# Antibody side chains against a cyanobacterial bAvd-like domain

A helical glutamate, ringed by antibody histidines, stood out at this site on a bAvd-like domain-containing protein from Cyanophyceae. Beside it lay a hydrophobic patch with a charged rim. All structures and binding effects described here were computed, and however reasonable they look, none was measured.

Target sequence: MPIIERLPKIHKFSLGDRIINQLYDLLEGLIKAKYAKNKLPQLESLNTELDILRYQTRMLLDFNKISVERYEYAIKLLDEIGIELGGWIKKQREREK

Starting antibody Fv: VH: QVQLQESGPGLVKPSETLSLTCTVSGFPVSGNALHWVRQAPGKGLEWLGVIFSDGYIHYNTPFTSRLTISVDTSKNQFSLKLSSVTAADTAVYYCARHNGSGFDHWGQGTLVTVSS VL: EIVLTQSPDFQSVTPKEKVTITCRASQSVGIYLHWYQQKPDQSPKLLIKHISTLDSGIPSRFSGSGSGTDFTLTINSLEAEDAATYYCQQVSLLPITFGQGTKLEIK

Numbering runs sequentially along each chain, and antibody residues are marked heavy or light. That glutamate, target Glu69, hydrogen-bonded to heavy His98, light His34 and light His50, while target Leu61, Val68 and Tyr71 formed the patch. Each candidate was compared with the baseline, the best design up to that point.

## 1. Light L94H

Light L94H, in CDR-L3, scored level with the baseline and was not kept. Leucine had rested against target Leu61 and Val68, whereas histidine reached only Val68. Some heavy-chain packing on the patch also went, perhaps offset by a new hydrogen bond from heavy His35 to target Glu72.

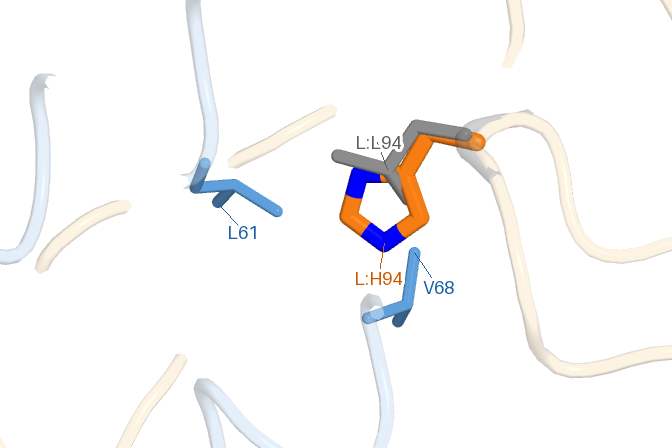
Light L94H, with the old side chain gray, the new one orange, and target Leu61 and Val68 blue. In every panel, a dashed line is a polar contact in that particular model; the text follows the consensus of the predictions, so the two can differ.

## 2. Heavy S30N

Heavy S30N outperformed the baseline in silico and was carried forward. Neither serine nor asparagine at this CDR-H1 position made a lasting contact with the target, so the contacts left the gain unexplained.

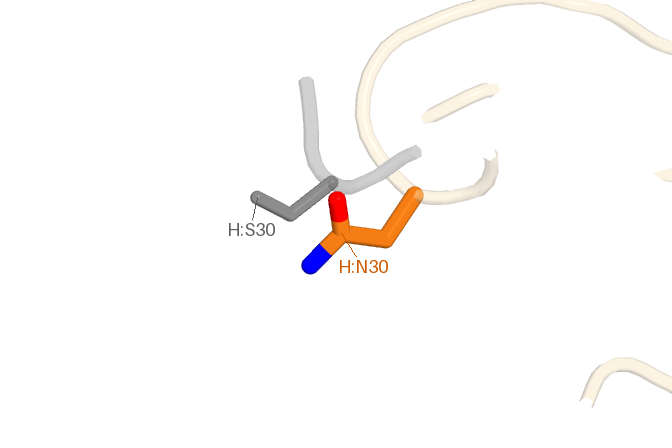
Heavy S30N, with no target residue near enough to draw.

## 3. Heavy A33V

Heavy A33V, in CDR-H1, left the modelled interaction essentially unchanged and was set aside. Valine still leaned on target Glu72 but lost alanine's backbone hydrogen bond to it. Light Val91 also lost its backbone bond to target Val68, yet the modest extra bulk seemed tolerable.

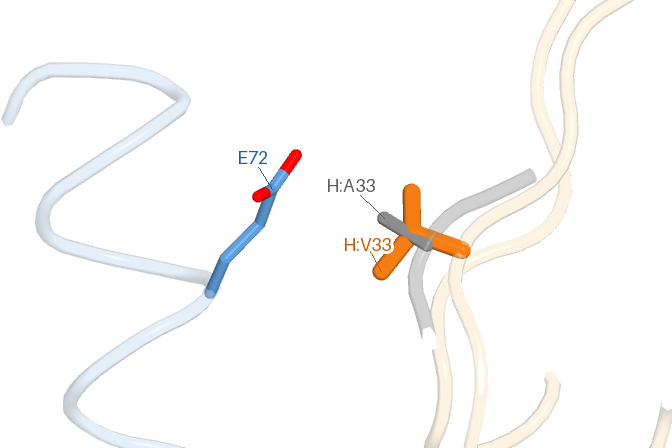
Heavy A33V beside target Glu72.

## 4. Heavy S53H

Heavy S53H was computed to be neutral, so the baseline stood. This CDR-H2 serine had hydrogen-bonded to target Glu72 through both backbone and side chain. The longer histidine instead lay against target Ile75 and Lys76 and bonded to Asp79, apparently an even trade.

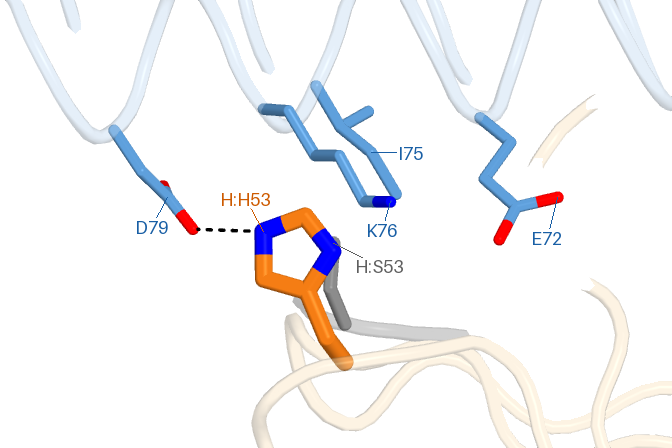
Heavy S53H with target Glu72, Ile75, Lys76 and Asp79.

## 5. Heavy D54N

With heavy D54N, the candidate was about as likely to bind, by the model, and aspartate stayed. Neutralizing this CDR-H2 residue removed its salt bridge to target Arg58 but preserved the hydrogen bond to Tyr71 and packing against Ile75. The charge therefore appeared dispensable.

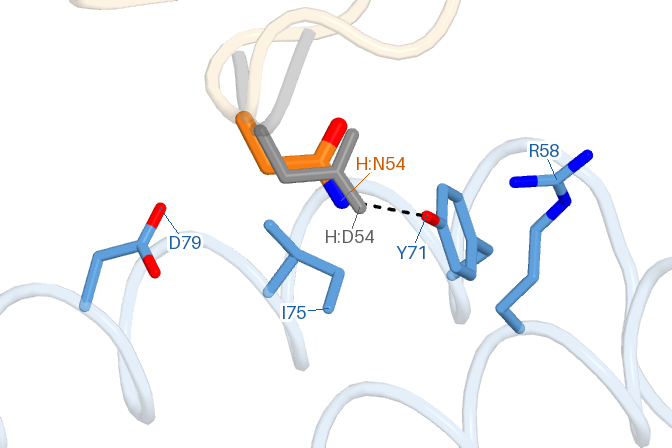
Heavy D54N among target Arg58, Tyr71, Ile75 and Asp79.

## 6. Light Y32D

Light Y32D, in CDR-L1, matched the baseline in silico and was not adopted. Tyrosine had covered target Ser67 and Glu69 and hydrogen-bonded to Arg70. Aspartate bonded to Ser67 and formed a salt bridge with Arg70, but sat near the negative Glu69, so attraction and repulsion may have cancelled.

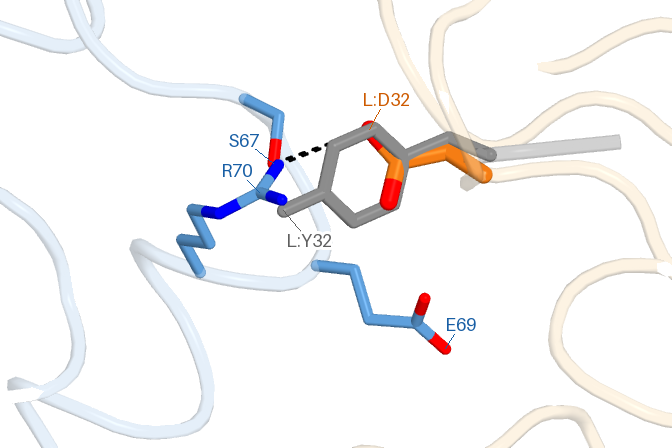
Light Y32D with target Ser67, Glu69 and Arg70.

## 7. Heavy F52N

Heavy F52N scored far below the baseline and was dropped. The CDR-H2 phenylalanine had spanned target Leu61, Val68, Tyr71 and Ile75. The candidate could not be placed reliably, leaving its contacts unknown, but a small polar amide probably could not replace a ring on so hydrophobic a surface.

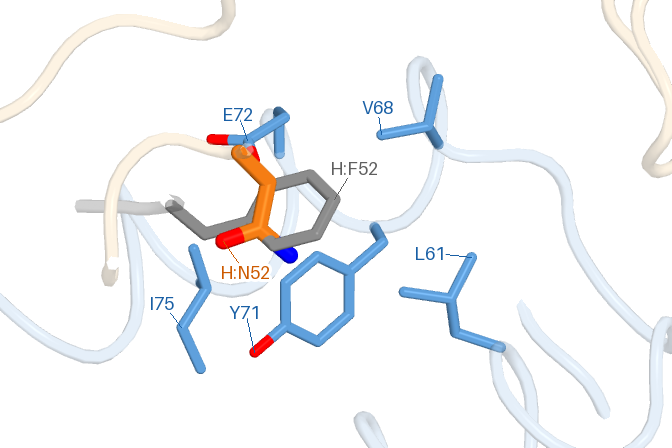
The site of heavy F52N, with target Leu61, Val68, Tyr71, Glu72 and Ile75.

## 8. Heavy H98M

With heavy H98M, the modelled interaction got stronger, giving a new baseline. In CDR-H3, histidine had touched only target Glu69. Methionine gave up the hydrogen bond there but lay along Val68, Glu69 and Glu72, while heavy Asp54 gained packing against target Tyr71. A flexible nonpolar chain plausibly fitted the valine and the glutamates' carbon stems better.

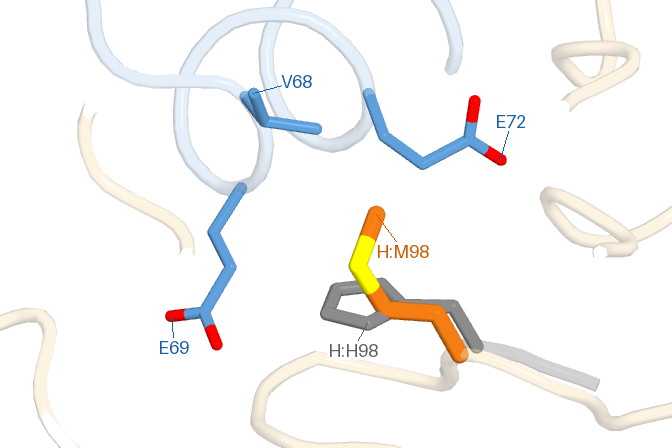
Heavy H98M with target Val68, Glu69 and Glu72.

## 9. Light G30D

Light G30D made no appreciable difference in silico and was left behind. Neither residue at this CDR-L1 position engaged the target steadily, although nearby light Tyr32 lost its packing against target Arg70.

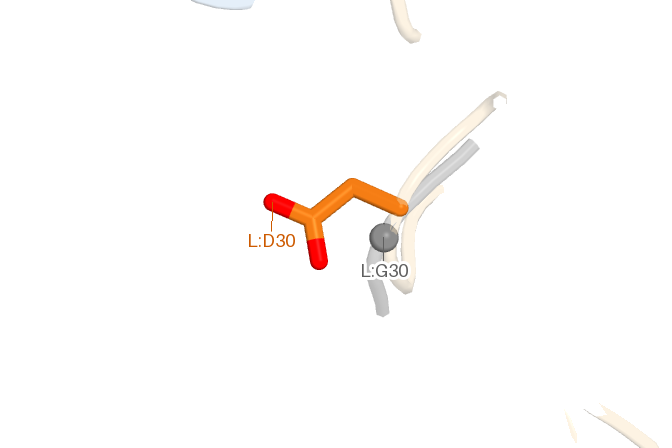
Light G30D, with no target residue within drawing range.

## 10. Heavy A33Y

Heavy A33Y made the candidate much less likely to bind, by the model, and alanine was retained. Alanine had sat against target Glu72, bonding to it through the backbone. No dependable structure emerged with tyrosine. Since valine had been tolerated, the large ring probably exceeded the available room.

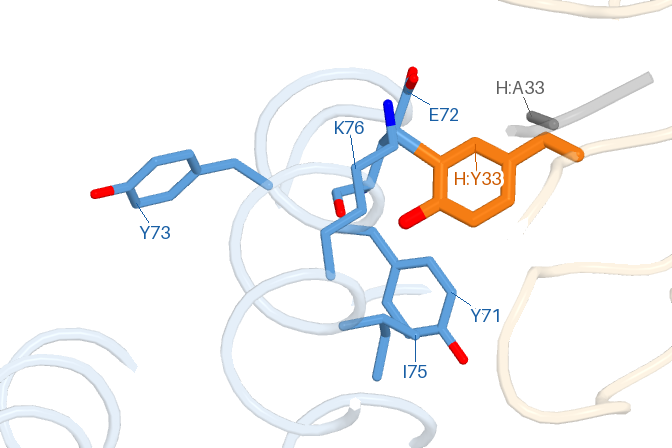
The site of heavy A33Y, with target Tyr71, Glu72, Tyr73, Ile75 and Lys76.

## 11. Light Y32F

Light Y32F scored on a par with the baseline and was not taken up. Phenylalanine covered target Ser67, Glu69 and Arg70 just as tyrosine had, suggesting that the hydroxyl added little. Light Ser92 regained a backbone hydrogen bond to target Val68 without evident benefit.

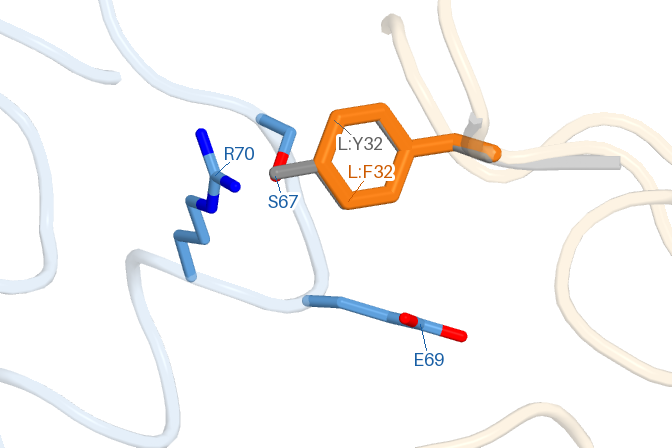
Light Y32F beside target Ser67, Glu69 and Arg70.

## 12. Light L93Q

Light L93Q, in CDR-L3, was computed to be favorable and joined the baseline. Both side chains rested on target Asn64. Elsewhere, light Ile96 gained contact with target Val68, and light Tyr32 lost contact with target Glu69. A polar amide may have suited the loop asparagine better than leucine did, though no new hydrogen bond appeared.

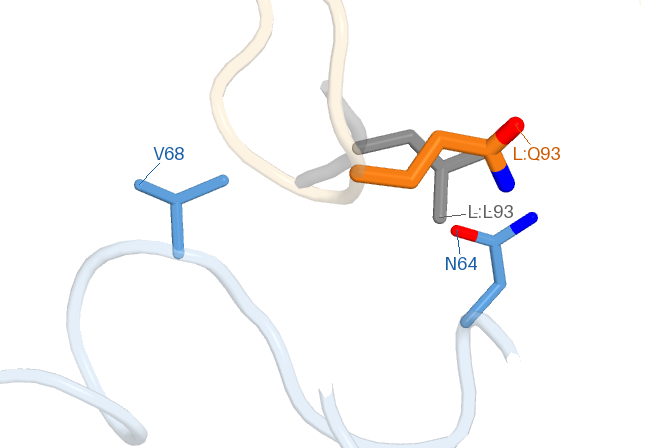
Light L93Q with target Asn64 and Val68.

## 13. Light L94Y

Light L94Y underperformed in silico and was discarded. Tyrosine kept leucine's contacts with target Leu61 and Val68, but heavy Ala33 lost its hold on target Glu72, and heavy Phe52 left target Leu61. The bulky ring may have shifted the interface, at a cost that new heavy-chain hydrogen bonds to target Glu72, Lys76 and Asp79 did not repay.

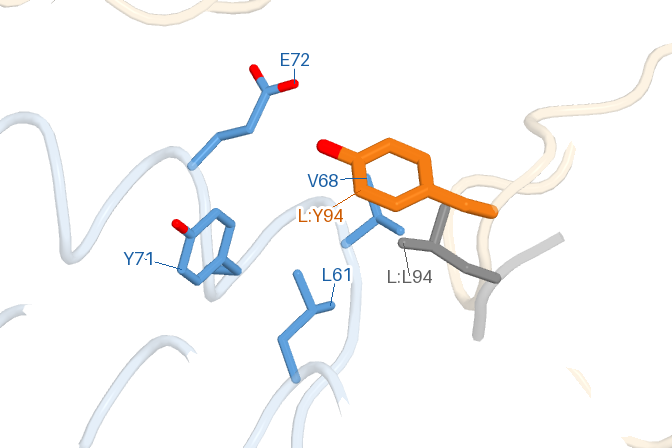
Light L94Y with target Leu61, Val68, Tyr71 and Glu72.

## 14. Heavy G100A

After heavy G100A, the modelled interaction held steady, and glycine remained. Both residues only grazed target Glu69 from CDR-H3, so the added methyl presumably had little to gain or disturb.

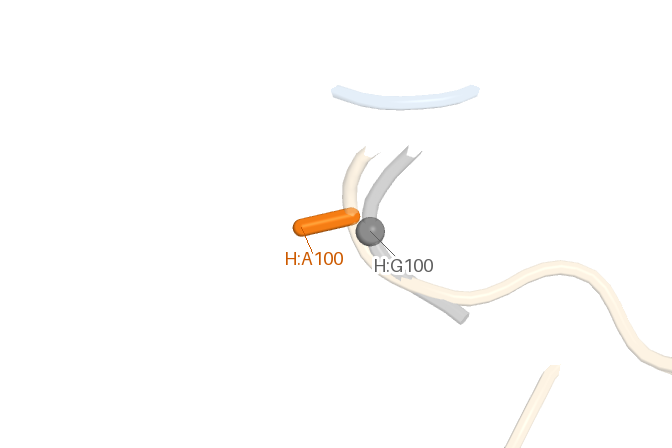
Heavy G100A, with no target residue close enough to show.

## 15. Heavy Y56N

Heavy Y56N roughly tied with the baseline in silico and was not retained. The CDR-H2 tyrosine had contacted target Arg58, Leu61 and Tyr71 and hydrogen-bonded to Asp62. Asparagine kept the Arg58 contact and bonded to Tyr71. This ring seemed much easier to replace than that of heavy Phe52.

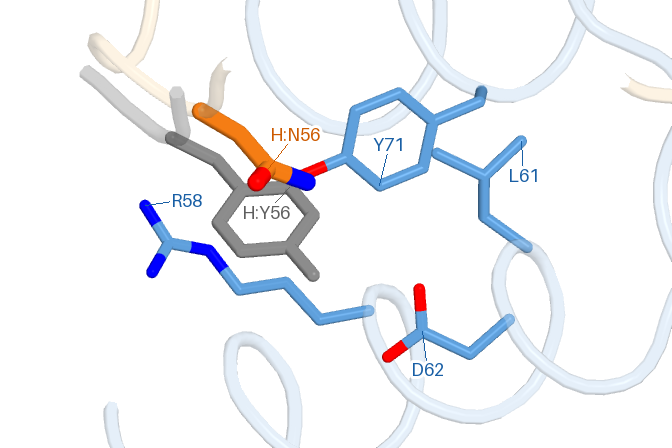
Heavy Y56N with target Arg58, Leu61, Asp62 and Tyr71.

## 16. Light L94N

Light L94N scored about the same as the baseline, which stayed in place. Asparagine exchanged leucine's packing on target Leu61 and Val68 for contact with Ser67 and hydrogen bonds to Asn64 and the backbone of Ile66 and Val68. Heavy His58 picked up target Leu61, perhaps helping to compensate.

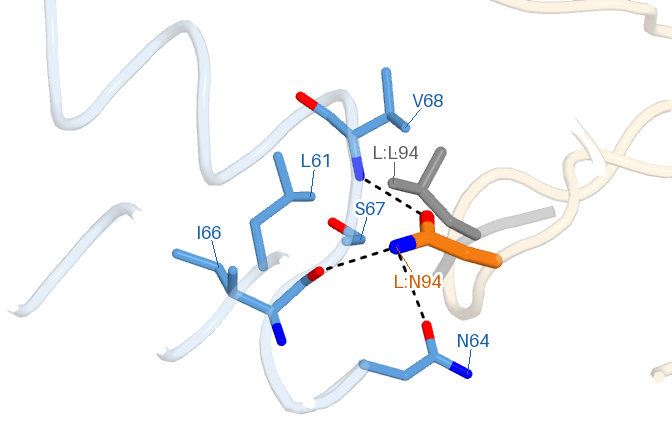
Light L94N, with the old binder laid onto the new pose, beside target Leu61, Asn64, Ile66, Ser67 and Val68.

## The best design and what the target wanted

The best design combined heavy S30N + H98M with light L93Q. It scored far above the start, and its interface was predicted with moderate confidence.

Final sequence: VH: QVQLQESGPGLVKPSETLSLTCTVSGFPVNGNALHWVRQAPGKGLEWLGVIFSDGYIHYNTPFTSRLTISVDTSKNQFSLKLSSVTAADTAVYYCARMNGSGFDHWGQGTLVTVSS VL: EIVLTQSPDFQSVTPKEKVTITCRASQSVGIYLHWYQQKPDQSPKLLIKHISTLDSGIPSRFSGSGSGTDFTLTINSLEAEDAATYYCQQVSQLPITFGQGTKLEIK

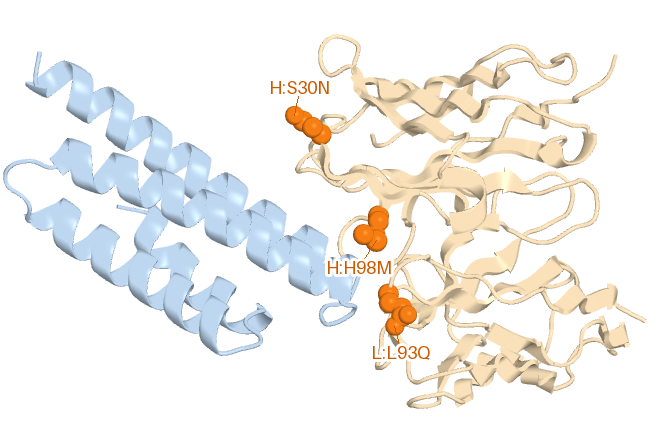
The whole final complex, with the target pale blue, the binder pale orange, and side chains differing from the start as orange spheres.

The predictions favored a hydrophobic center: an aromatic ring at heavy 52 over target Leu61, Val68 and Tyr71, and a flexible nonpolar chain at heavy 98. Around it, light His34 and His50 hydrogen-bonded to target Glu69, while heavy Ser53 and the small heavy Ala33 held target Glu72. Amides were preferred at light 93 and, for unclear reasons, at heavy 30.

Heavy 53, 54 and 56 and light 32 accepted other chemistry without predicted gain, and light 94 tolerated leucine, histidine or asparagine. The choices to avoid, by the model, were a small polar replacement for heavy Phe52 and a side chain as bulky as tyrosine at heavy 33 or light 94.